The surface this antibody Fv covers on an archaeal PRC-barrel domain-containing protein is mostly loop, with a small helical stretch and a little strand. Acidic and polar side chains sit there alongside a group of leucines.

Target sequence: MAVFANEVMGRDVVDSHNEKLGEITDLIIDKLSGSVTQIVVVLEGNLDPTLLPWDYRDGRMMIPIDDVARISNRIHLRK

Starting Fv: VH: QVQLVESGGVVVQPGGSLRLSCAASGFTFDDHFMHWVRQAPGKGLEWVSLISDDGTKKHYSDSVKGRFTISRDNSKNSLYLQMNSLRTEDTALYYCAKAGLRLIYLTPMDAWGQGTLVTVSS VL: QSVLTQPPSASGTPGQRVTISCSGSSADLAKANFNWYQHLPGTAPKLLIYSNNKRPSGVPDRFSGSKSGTSASLAISGLQSEDEADYYCAAWVPGIGLVFGGGTKLTVL

Structure prediction before any mutation:
Amino acid sequence: MAVFANEVMGRDVVDSHNEKLGEITDLIIDKLSGSVTQIVVVLEGNLDPTLLPWDYRDGRMMIPIDDVARISNRIHLRK
Amino acid sequence: QVQLVESGGVVVQPGGSLRLSCAASGFTFDDHFMHWVRQAPGKGLEWVSLISDDGTKKHYSDSVKGRFTISRDNSKNSLYLQMNSLRTEDTALYYCAKAGLRLIYLTPMDAWGQGTLVTVSS
Amino acid sequence: QSVLTQPPSASGTPGQRVTISCSGSSADLAKANFNWYQHLPGTAPKLLIYSNNKRPSGVPDRFSGSKSGTSASLAISGLQSEDEADYYCAAWVPGIGLVFGGGTKLTVL
């Protein structure tokens, strides 16, 4: 199953217990392979990125696509 | 049932070193961030340190930074606190505490041990 | 002056409602989650409220939490004699770590 990227932008990103981490704002695509490698997430303001296992730069969290379990009306992470 | 049992608290001299241990049972230890919290006699609770579930993220209060090291051994369900350059103000009951499982609840401590007493005195 | 300030004491009579304040001194607390702990003498502390207003399983609904700006409040309705304890607010502050308030000794008269 596939979705358009613009339909996914702004969806909630949630942990395995359905708790909101933030919203997806972008995708990272490897330009050699054309594969989506990461999602870009703006975190909820109450979260400290230094406690999370992912790279954080300029207000944005880079979550590897392999950590995404499924995409519905929300983006569900494996953890 | 969740259990956290601290040990290693003794009387030490200022400038000395001491290692505290916390044995965990009744939950999946390697799924949880862990904390040390202390309470000096007649004082309130003071957070000391936390360590992430896989041990890769460590944070310390300013009062202990550079002197204390938190660590864990997930194969032994054990949490440790190495305390160096001890001062009299480090005298306290030291608690081991378990964070919740969820990402947004990594800092709330939902189970605590009974504490181990460290006394730093000449 | 601590980052989180609580009154040193509070009191009430059985059946009344009591509130305990937790005043934050840093603007960074505006987006923080506040937690509350109950500490009965001679026992380990117990998590009472997390994420500002949520109760762990086993905590009675007469305990409630709220947040306004950089401050938090714990309310205890239907006060009981066993509620006599020390109460601590806490929050994670980026760059500092986990901060506790100074604690409030609640006396049930």

Binder residues carry H: for the heavy chain or L: for the light, and target residues have no prefix. Numbering runs sequentially along each chain, without an antibody scheme. The structures and every shift in binding come from computation, not experiment.

At the outset, CDR-H3 lies across D15, H17, E19 and nearby hydrophobic residues. H:F33, H:L50, H:L106 and L:W92 gather around helical L51, while CDR-L3 meets D48. Each round starts from the best design so far, the parent sequence.

The first round changes K to H at position H:57, and predicted affinity is far lower. This CDR-H2 lysine only grazes T50, L52 and P53, yet with histidine the complex cannot be modelled reliably. The parent sequence stays.

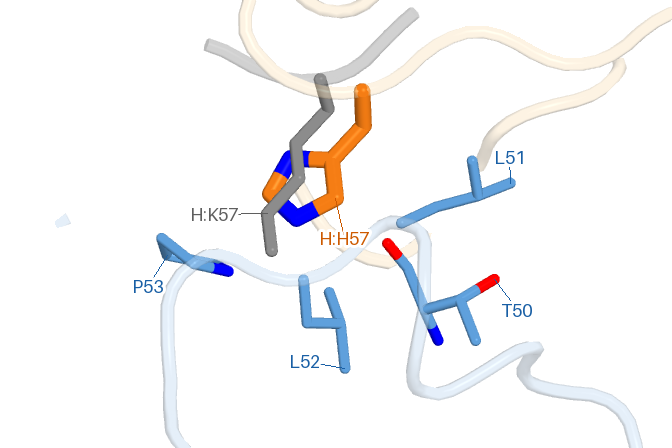
K to H at H:57 near T50, L51, L52 and P53, with the old side chain gray, the new one orange and target residues blue. Each close-up shows one of several predicted models, with close polar atoms joined by dashes; the text counts only contacts that most of the models share.

With K to N at position H:57, computed binding also drops steeply, and the mutation is discarded. Again no dependable structure emerges. Both replacements are shorter and largely uncharged, so lysine's reach or charge may matter more than its faint contacts suggest.

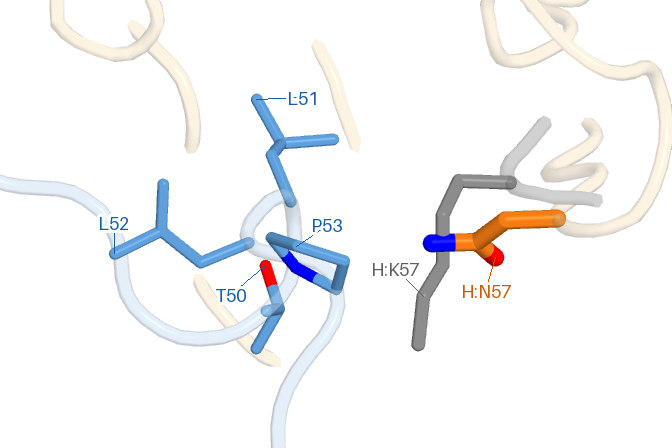
K to N at H:57, beside T50, L51, L52 and P53.

Changing H to N at position H:59 gives much lower predicted affinity. The CDR-H2 histidine hydrogen-bonds to T50. Asparagine can form such bonds too, but its placement here is too uncertain to interpret, so histidine remains.

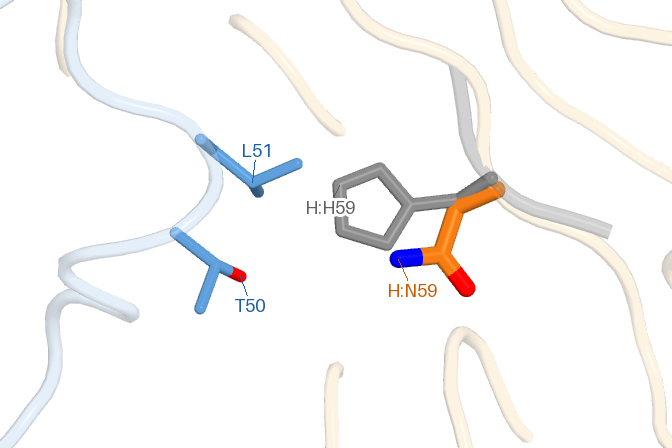
H to N at H:59, with T50 and L51.

Y to R at position H:105 leaves computed binding about level. The CDR-H3 tyrosine hydrogen-bonds to E19 and rests against it, whereas arginine makes a salt bridge there and touches L47. Neighboring loop residues gain contacts, but others to T50, L51 and L52 disappear, perhaps cancelling the benefit. Tyrosine is retained.

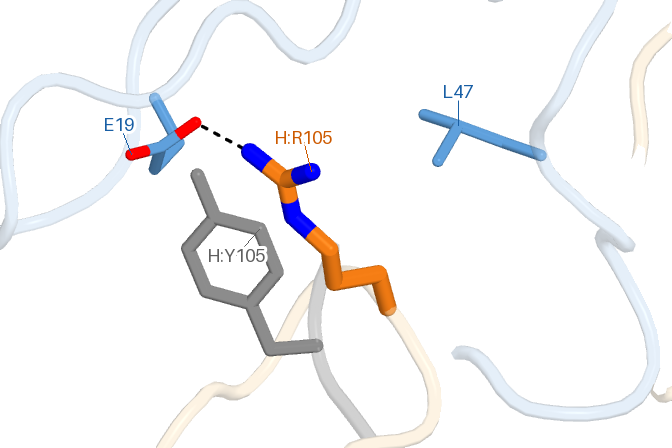
Y to R at H:105, with E19 and L47.

Next comes N to D at position L:33, and predicted affinity is higher. In CDR-L1, asparagine hardly meets N46, while aspartate sits against it and forms a hydrogen bond. A carboxylate is a good acceptor for the target's amide, which plausibly explains the gain. This becomes the parent sequence.

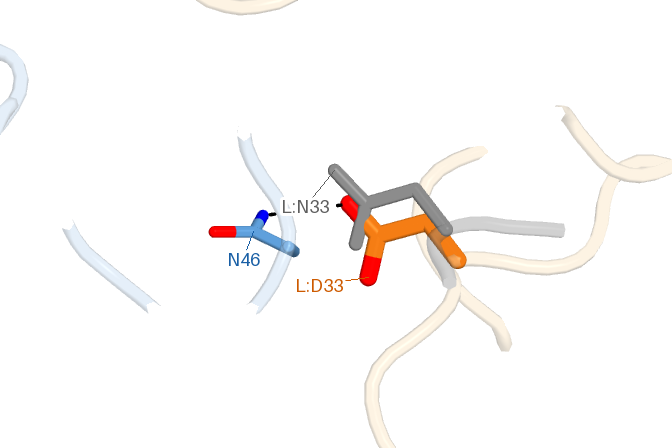
N to D at L:33, next to N46.

Three mutations, D to S at position H:53, Y to E at position H:105 and D to S at position L:33, together send computed binding down. Neither residue at H:53 holds a target contact. Glutamate loses touch with E19, possibly through repulsion, and the short serine gives up the bond to N46. Either loss could be responsible, and all three mutations are dropped.

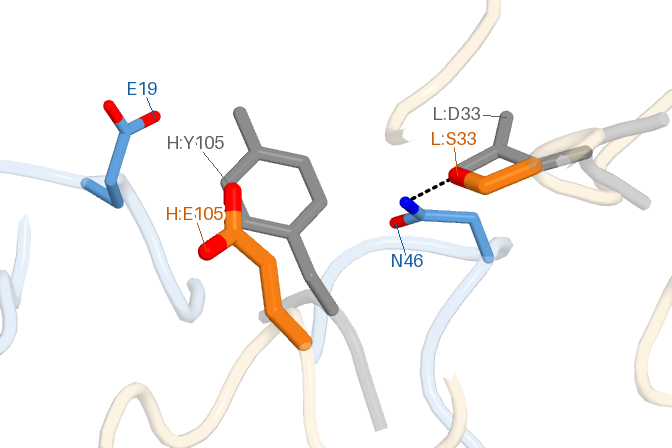
D to S at L:33 and Y to E at H:105, with N46 and E19.

Pairing I to V at position H:104 with D to Y at position L:33 lowers predicted affinity. Valine keeps the CDR-H3 contacts with E19 and L47 and adds L21, tyrosine preserves the bond to N46, and H:L103 gains D15 and K79. These contacts do not explain the decline. The parent sequence is unchanged.

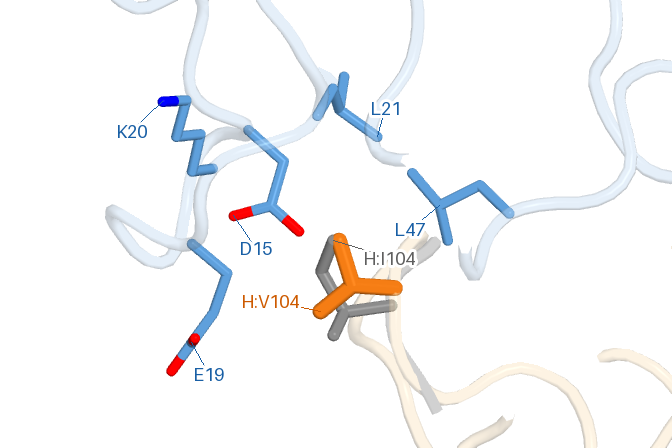
I to V at H:104 among D15, E19, K20, L21 and L47.

For I to L at position H:104 with P to I at position L:94, computed binding goes up sharply. Leucine adds L21 to E19 and L47, and isoleucine lies against D48 in CDR-L3, as proline did. H:R102 gains a salt bridge to D15 and a hydrogen bond to H17, and H:K57 reaches L51, though H:H59 loses a bond to the T50 backbone.

Valine also touched L21, so that contact alone is an unlikely explanation. The loops may settle better overall, but neither mutation can be credited separately. Both enter the parent sequence.

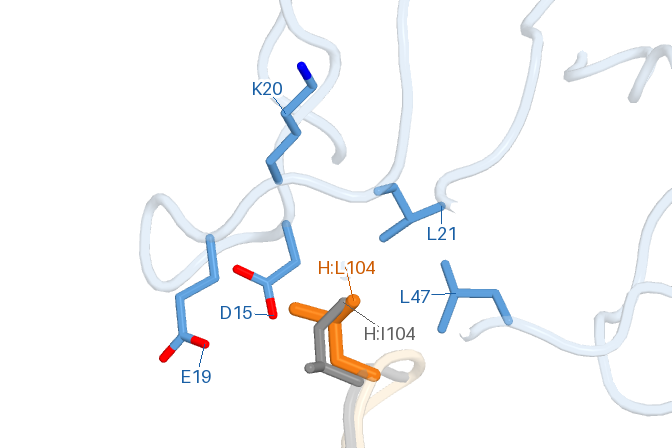
I to L at H:104 among D15, E19, K20, L21 and L47.

Predicted affinity is lower when L to I at position H:50, L to I at position H:103 and K to E at position L:54 arrive together. H:I50 still touches L51, while H:I103 keeps L21, L52 and W54 but loses P53. In CDR-L2, glutamate abandons lysine's faint contact with the acidic E19. The recent gains at H:R102 and H:K57 also vanish. The cause cannot be narrowed to one mutation, and none is kept.

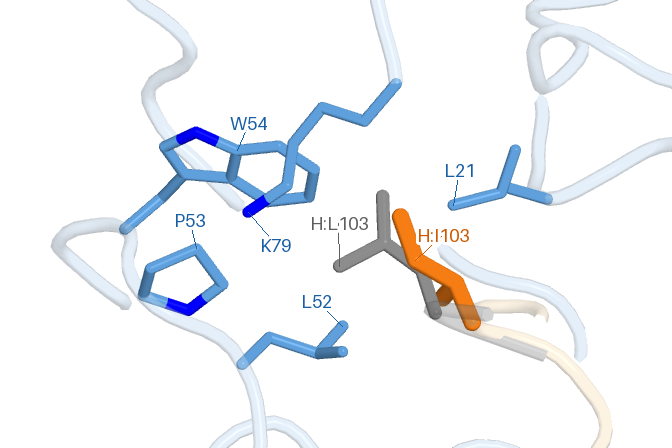
L to I at H:103, with L21, L52, P53, W54 and K79.

After Y to D at position H:105, computed binding goes down, so tyrosine stays. Aspartate makes no lasting target contact, forfeiting both the bond and the packing with E19, and H:R102 loses its bond to H17. E19 appears to welcome a long hydrogen-bond donor, tyrosine or arginine, and to disfavor another acid.

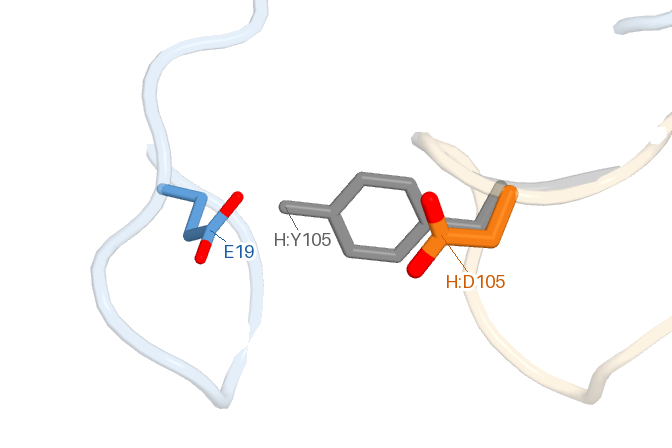
Y to D at H:105, near E19.

G to P at position H:100 combined with R to S at position H:102 yields lower predicted affinity. Position H:100 stays off the target, although proline could constrain CDR-H3. Arginine bridges D15 and E19 and bonds to H17, whereas serine merely brushes D15. H:K57 also leaves L51. The lost charge pairing is a plausible cause, but this round cannot separate the mutations, and both are set aside.

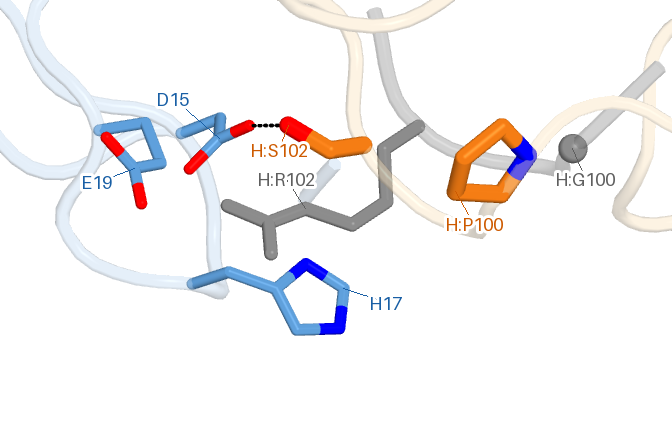
R to S at H:102 and G to P at H:100, with D15, H17 and E19.

Computed binding goes up with K to R at position H:57, L to S at position H:101 and D to E at position L:28. Lysine lay against T50 and L51. Arginine instead covers L51, L52 and P53 and hydrogen-bonds to the L52 backbone. The other two positions have no stable target contact before or after, and H:R102 loses its bond to H17. Arginine is the likeliest contributor, though it is not tested alone. All three join the parent sequence.

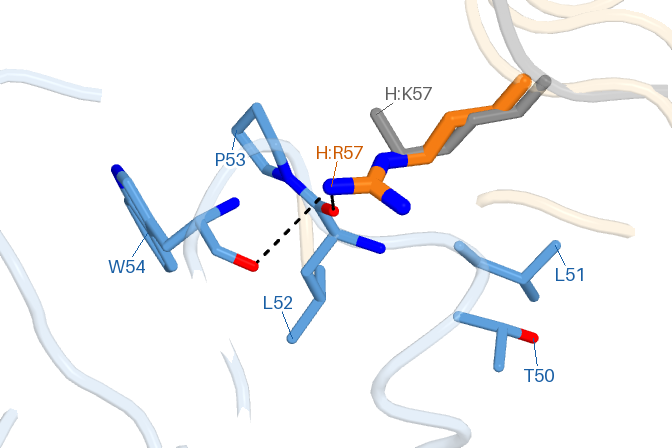
K to R at H:57, alongside T50, L51, L52, P53 and W54.

On its own, R to S at position H:102 lowers predicted affinity. Serine hydrogen-bonds to D15 and still touches H17, and H:L103 gains a backbone bond to D15 and contact with L21 while losing K79. These apparently cannot replace salt bridges to both D15 and E19, so arginine is kept.

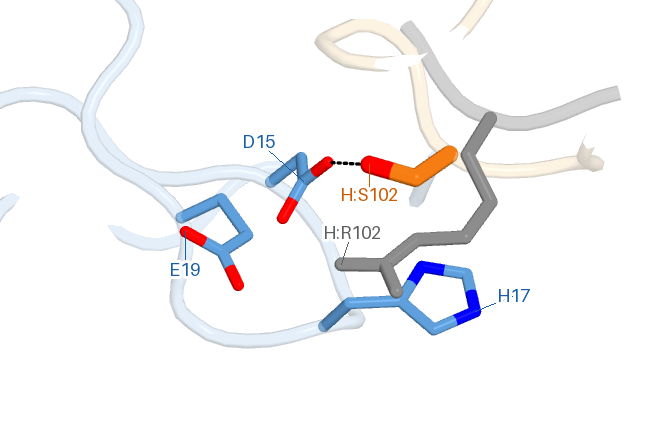
R to S at H:102, facing D15, H17 and E19.

R to Q at position H:57 brings a large fall in computed binding and is rejected. Glutamine retains L51 and the L52 backbone bond but no longer lies against L52 and P53, and H:H59 loses its bond to T50. The backbone bond alone seems insufficient. Taken with histidine and asparagine, this suggests a preference for a long, positively charged side chain.

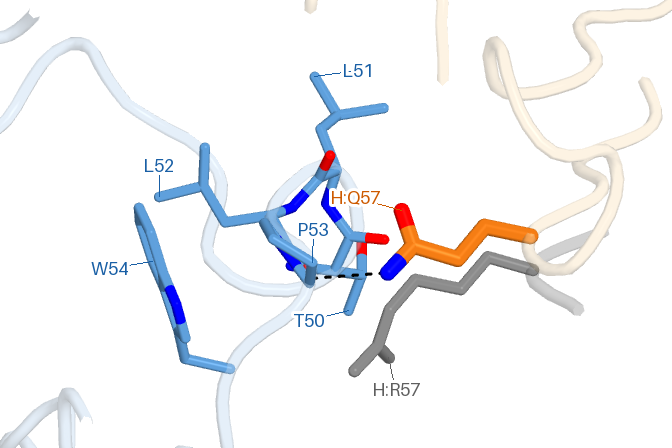
R to Q at H:57, alongside T50, L51, L52, P53 and W54.

With L to M at position H:104 and G to T at position L:95, predicted affinity is lower. Methionine keeps L21 and L47 but trades E19 for K20, threonine loses glycine's slight contact with D48, and H:R102 regains its bond to H17. A poorer fit at H:104 or a less pliable CDR-L3 could account for it. The parent sequence stands.

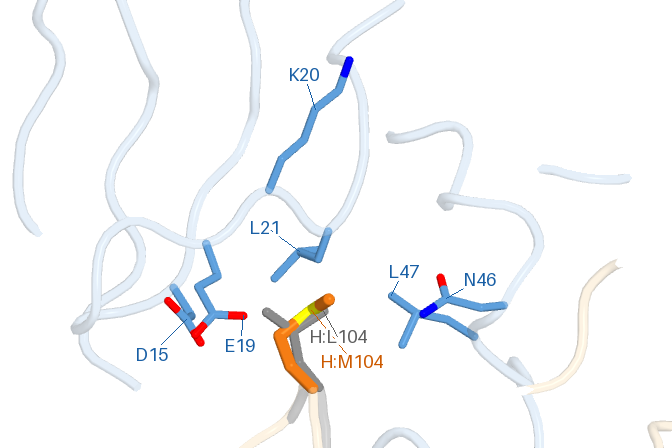
L to M at H:104 among D15, E19, K20, L21, N46 and L47.

H to E at position H:59 together with I to Y at position L:94 drives computed binding far down. Glutamate scarcely reaches T50, where histidine both bonded and packed, while tyrosine still meets D48. H:R57 loses L51, and contact with L21 passes from H:L104 to H:L103. The earlier asparagine result casts suspicion on H:59, but tyrosine may contribute. Neither is carried forward.

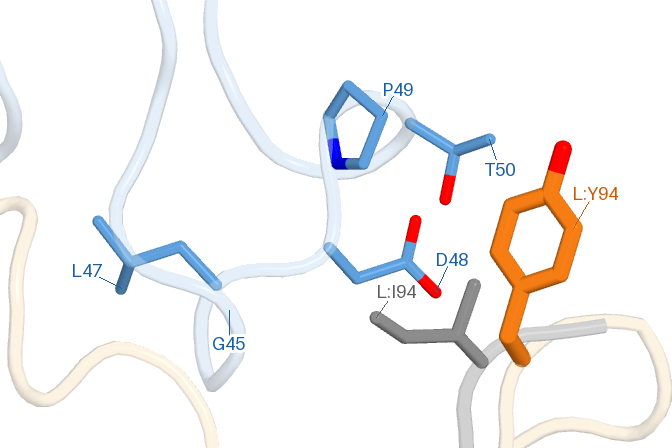
I to Y at L:94, with G45, L47, D48, P49 and T50.

The best design is the one from round twelve, carrying H:R57, H:S101, H:L104, L:E28, L:D33 and L:I94. Its interface is confidently modelled, and its predicted affinity is far higher than that of the starting Fv.

Final Fv: VH: QVQLVESGGVVVQPGGSLRLSCAASGFTFDDHFMHWVRQAPGKGLEWVSLISDDGTRKHYSDSVKGRFTISRDNSKNSLYLQMNSLRTEDTALYYCAKAGSRLLYLTPMDAWGQGTLVTVSS VL: QSVLTQPPSASGTPGQRVTISCSGSSAELAKADFNWYQHLPGTAPKLLIYSNNKRPSGVPDRFSGSKSGTSASLAISGLQSEDEADYYCAAWVIGIGLVFGGGTKLTVL

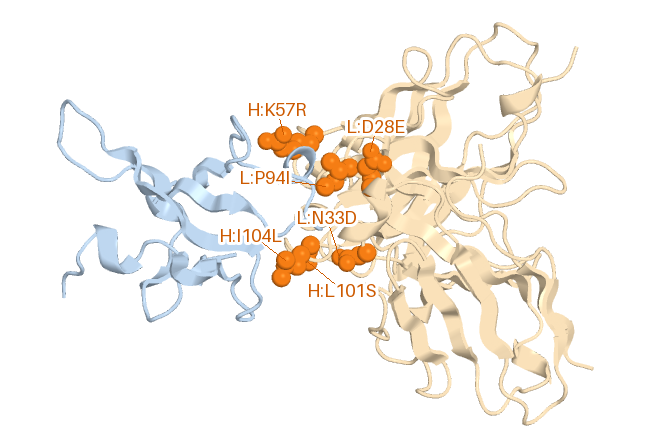
The whole final complex, with the target pale blue, the binder pale orange and side chains that differ from the start as orange spheres.

For this target, the predictions favor arginine at H:102 to pair with D15 and E19, and a long donor such as tyrosine or arginine at H:105. Between them, leucines at H:103 and H:104 cover the hydrophobic surface of L21, L47, L52 and W54, although alternatives were tried only in combinations. Around the helix, they favor a long basic residue at H:57, with arginine in the best design, and histidine at H:59 against T50. H:F33, H:L106 and L:W92 enclose L51 but were never varied. On the light chain, aspartate at L:33 suits N46, and isoleucine at L:94 joins L:W92 against D48.

The predictions argue against acids facing E19, serine in place of the H:102 arginine, shorter neutral residues at H:57, and replacing the H:59 histidine with asparagine or, less clearly, glutamate.